# Substitutions in a minibinder against a Rap-GAP domain

The target was the Rap-GAP domain of DDB_G0271806, a PH and Rap-GAP domain-containing protein from Dictyostelium discoideum. Its site consisted mostly of helices and loops, with hydrophobic side chains lying among lysines, arginines and uncharged polar groups.

Target sequence: LLSFEERQTTSGFKFGMVYCRHGQVTDDEIFSNKQGSPEWDEFLSLIGDKIELVGWPHYSAGLDVKFNSTGTHSLYTDYHGNEVMFHVSTMLPFSTTDYQQIERKRQVGNDICVVIFNDGTLSYMPNTITSQFNHVIILVQYDKQNNGYKVSMACKDGVKSPFEPLSPNNLIKKSDIKDFILTKLINGELASLQAPVFASKITRTRESLLNYY

Starting sequence of the 92-residue helical minibinder: GFGPERELFEALAYLFEKGEFDPEEQFLAAQILEDIAEALYRFAVVDAPEHSPEEVEETKEFAREVLDVIEEIEEELGLAKQLGWTREDLDQ

All structures and binding effects described here were computed, and none was tested by experiment. Each mutant was compared with the parent, meaning the best design up to that point.

1. Q31N, in binder helix 2, left predicted binding essentially unchanged. The glutamine had hydrogen-bonded to target K14 and rested against target I112. Asparagine, which carries the same amide on a side chain one carbon shorter, did both as well, so the extra reach appeared unnecessary. The starting design remained the parent.

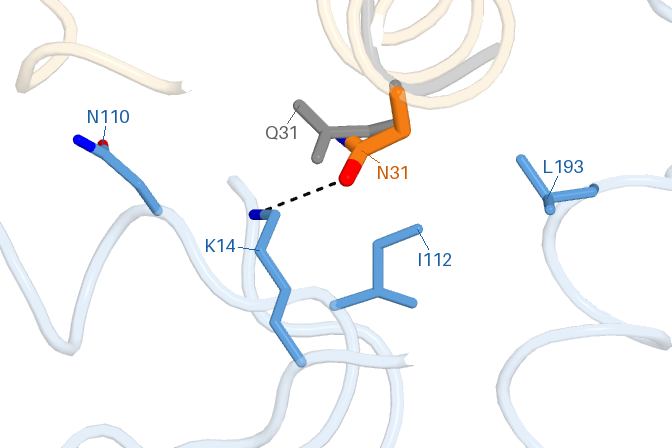
Q31N with the old side chain in gray, the new one in orange, and target K14, N110, I112 and L193 in blue. These views use one predicted model apiece and draw its polar contacts as dashes; the text follows the consensus of the predictions, so the two can differ.

2. With F27W, also in helix 2, predicted binding was weaker. The phenylalanine had nestled against target N110, I112 and F133. Tryptophan kept these neighbors and reached target H135, but the adjacent binder L28 lost contact with target L193. The larger ring may have disturbed the surrounding fit, and the substitution was discarded.

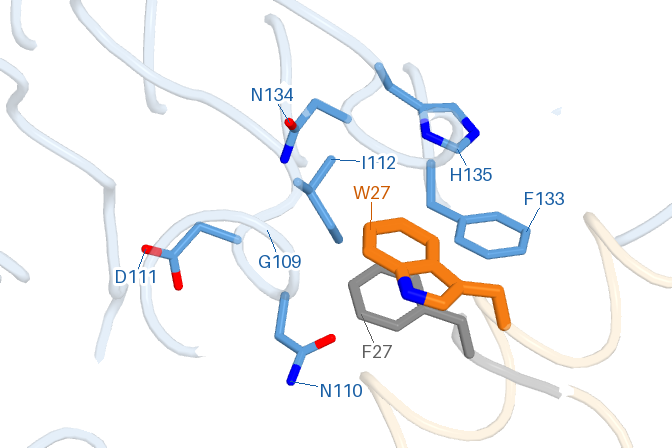
F27W among target G109, N110, D111, I112, F133, N134 and H135.

3. Combining F27L with A80E, in the loop after binder helix 3, greatly reduced predicted binding. In the parent, F27 lay against target N110, I112 and F133, and A80 against target R106. The mutant could not be placed reliably on the target, so its contacts offered no explanation. Losing the aromatic ring, adding a larger charged residue to the loop, or both could have been responsible. Neither substitution was kept.

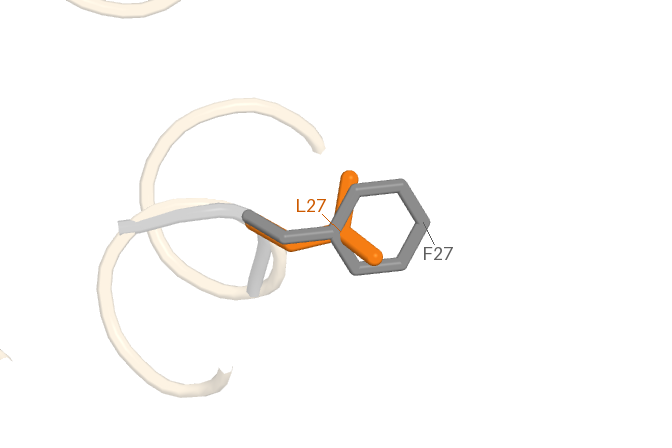
F27L, with the parent binder superimposed on the mutant's pose.

4. The loop substitution Q82D made no appreciable difference to predicted binding. Aspartate replaced a hydrogen bond to target K14 with a salt bridge, and added a hydrogen bond to target N110 and a backbone-to-backbone bond with target G62. Meanwhile, binder E24 lost its hydrogen bond to target H135. That loss, or the cost of stripping water from a charged group, may have offset the gains. The parent retained Q82.

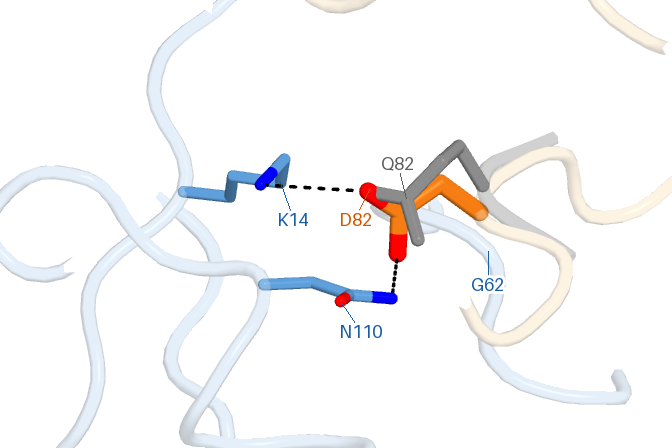
Q82D beside target K14, G62 and N110.

5. Predicted binding was stronger with A39S, in helix 2. The alanine had made no consistent contact with the target, and serine only grazed target T10. A hydroxyl may suit this polar edge of the site, but so faint a contact did not explain the improvement. This mutant became the parent.

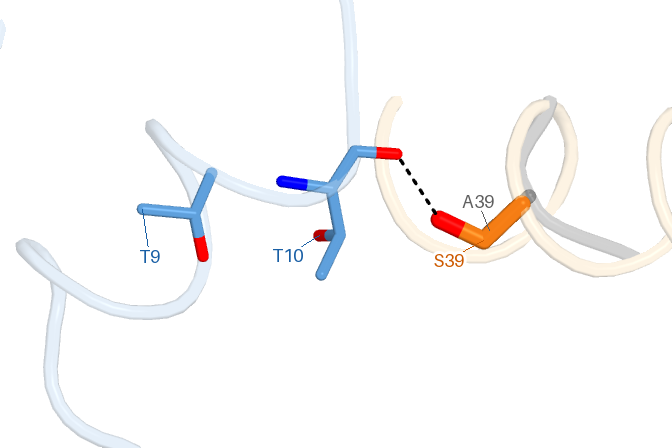
A39S near target T9 and T10.

6. L79S, in the loop after helix 3, slightly reduced predicted binding. Leucine had leaned on target N110 and F133, whereas serine only brushed the asparagine. Nearby, binder L77 lost contact with target F133, and binder A80 with target R106. The small side chain probably left this stretch less well seated, and L79 was retained.

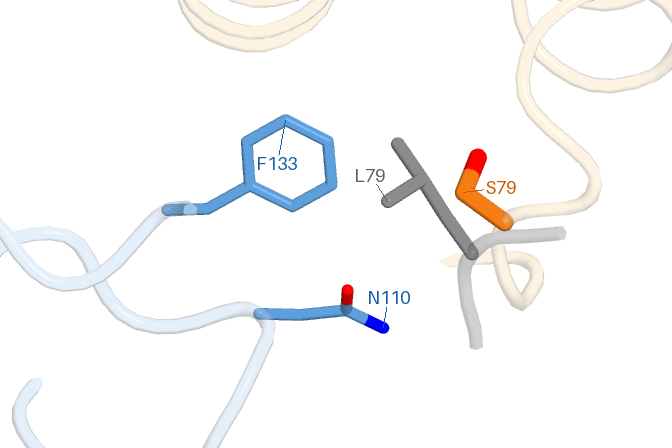
L79S with target N110 and F133.

7. In helix 4, D89W gave slightly weaker predicted binding. Aspartate had formed a salt bridge with target K66, while tryptophan lay against target K66 and F67. The added nonpolar contact apparently fell short of replacing the charge pair, although a salt bridge between binder E24 and target K156 also disappeared. The substitution was dropped.

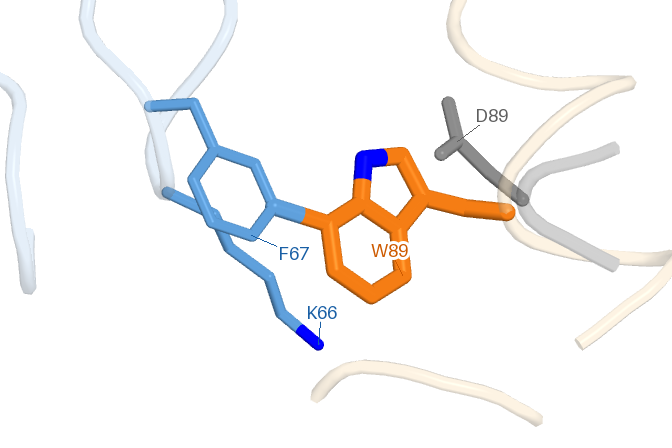
D89W with target K66 and F67, the parent binder superimposed on the mutant's pose.

8. When Q31N and D35N were made together in helix 2, predicted binding stayed about the same. Binder N31 preserved the contacts with target K14 and I112. Binder D35 had formed a salt bridge with target R7 and a hydrogen bond to target S11, but the neutral N35 merely skimmed target R7 and G12. Those bonds either contributed little or were compensated, perhaps by a new hydrogen bond from binder R42 to the backbone of target T10. The parent stayed as it was.

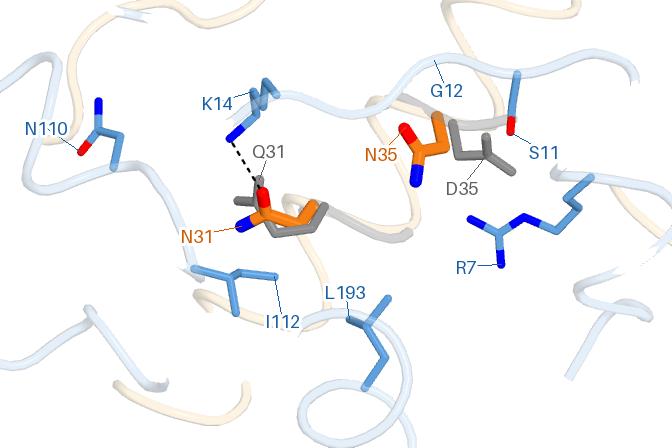
Q31N and D35N with target R7, S11, G12, K14, N110, I112 and L193.

9. A80G slightly improved predicted binding. The alanine had touched target R106 and hydrogen-bonded through its backbone to target N110. Glycine made only marginal contact with target R106, and the backbone of binder L79 now bonded to target N110. Glycine permits backbone angles that are unfavorable for other residues, which may have let the loop settle more comfortably. A80G joined A39S in the parent.

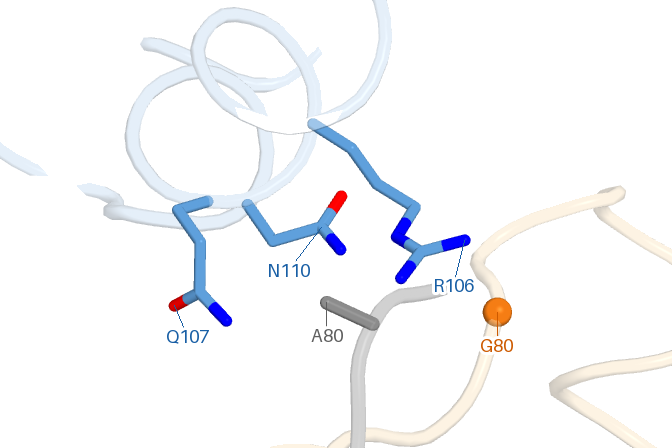
A80G near target R106, Q107 and N110.

10. Pairing L15Q in helix 1 with L79N in the loop left predicted binding about level. Binder L15 had contacted target K201, I202 and T205. Glutamine gave up the isoleucine but hydrogen-bonded to target T205 and the backbone of target K201. Similarly, binder N79 lost target F133 while adding a hydrogen bond to target N110. New polar bonds may have balanced lost hydrophobic contact, though the separate effects of the substitutions were unknown. Both leucines were retained.

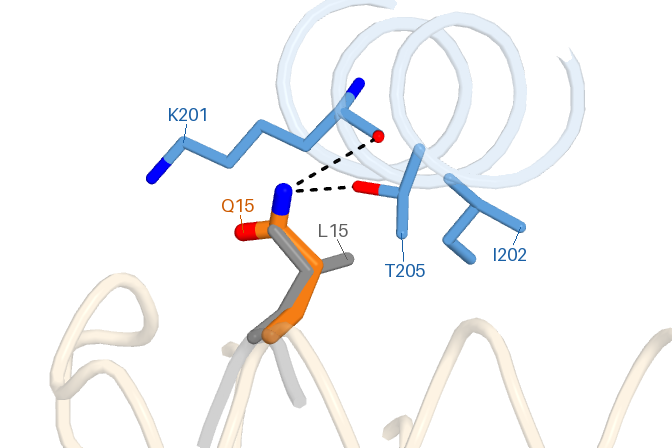
L15Q against target K201, I202 and T205.

11. Predicted binding was effectively unchanged by D89E. The longer glutamate kept the negative charge but exchanged the salt bridge with target K66 for a glancing contact. Taken with D89W, this suggested that an acidic residue near the lysine mattered more than a precisely formed bridge. The parent kept D89.

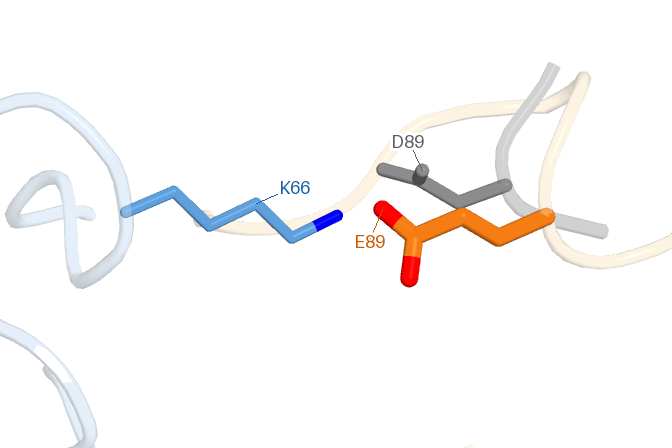
D89E beside target K66.

12. I32V, in helix 2, had little effect on predicted binding. Isoleucine had fitted against target F4, L193 and F198, whereas the smaller valine met target L1 instead. Helix 1 also changed its contacts with the target's N-terminal residues, so rearrangement there may have made up for the missing carbon. The substitution was not carried forward.

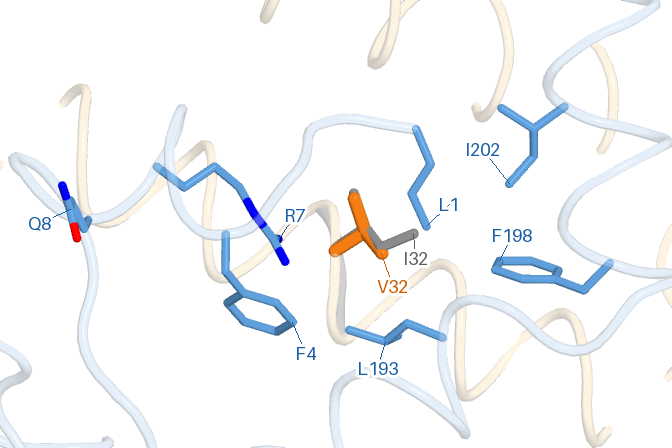
I32V among target L1, F4, R7, Q8, L193, F198 and I202.

13. Q31N and D35N, repeated in the parent that now carried A80G, reduced predicted binding. Binder N31 maintained the contacts with target K14 and I112, and binder N35 kept the hydrogen bond to target S11 while also touching target R7. Binder E24 lost its hydrogen bond to target H135, but that had also happened in mutant 8, so the contacts did not explain the decline. The pair's effect seemed to depend on its background, and it was rejected.

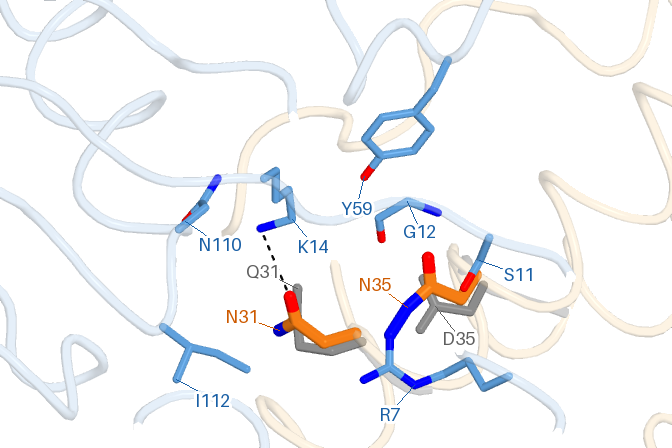
D35N and Q31N with target R7, S11, G12, K14, Y59, N110 and I112.

14. With Q31N and E38D, both in helix 2, predicted binding was stronger. Binder N31 kept the contacts with target K14 and I112 and added a hydrogen bond to the backbone of target N110. Binder E38 had lacked a stable partner in the parent, whereas D38 sat against target G62 and hydrogen-bonded to its backbone. The shorter side chains may have let the helix fit the target's loops more closely. Q31N alone had been neutral in the starting design, but E38D was never tested alone, so the credit belonged to the pair. Both were kept.

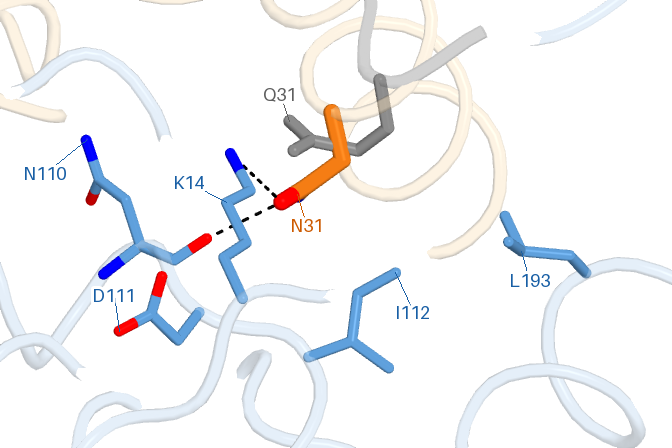
Q31N with target K14, N110, D111, I112 and L193.

Mutant 14 was the best design overall, carrying Q31N, E38D, A39S and A80G. Its predicted binding was far stronger than that of the starting design, and its interface was modeled with confidence.

Final sequence: GFGPERELFEALAYLFEKGEFDPEEQFLAANILEDIADSLYRFAVVDAPEHSPEEVEETKEFAREVLDVIEEIEEELGLGKQLGWTREDLDQ

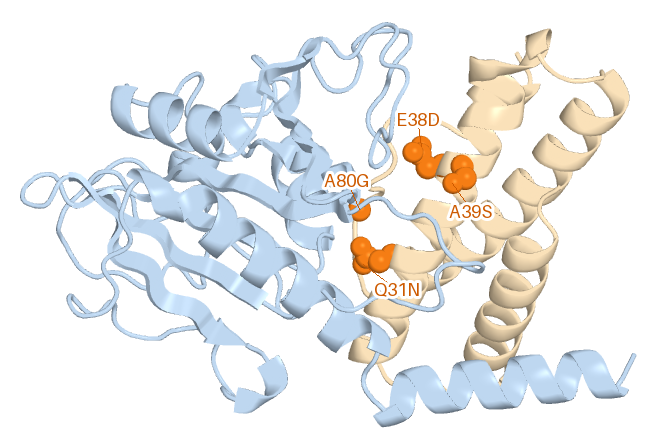
The final complex, with the target in pale blue, the binder in pale orange and the side chains that differ from the start as orange spheres.

The predictions favored a binder with a hydrophobic center on helix 2, where F27, L28 and I32 together covered target I112, F133, L193 and F198. Phenylalanine was the best residue tried at position 27, while position 32 tolerated valine. In helix 1, A11, L12, Y14 and L15 lay along the target helix bearing I202 and T205. Binder E7 and E25 paired with target R206 and K201, respectively, although neither was varied.

Around this center, the predictions favored short polar side chains on the binder: N31 together with D38, both bonding to the target backbone, and serine at position 39. They also leaned toward glycine at 80, leucine over serine at 79, and an acidic residue at 89. The changes to avoid were F27L combined with A80E above all, then F27W and, once G80 was present, Q31N combined with D35N. Extra contacts at a substituted position did not by themselves ensure stronger predicted binding.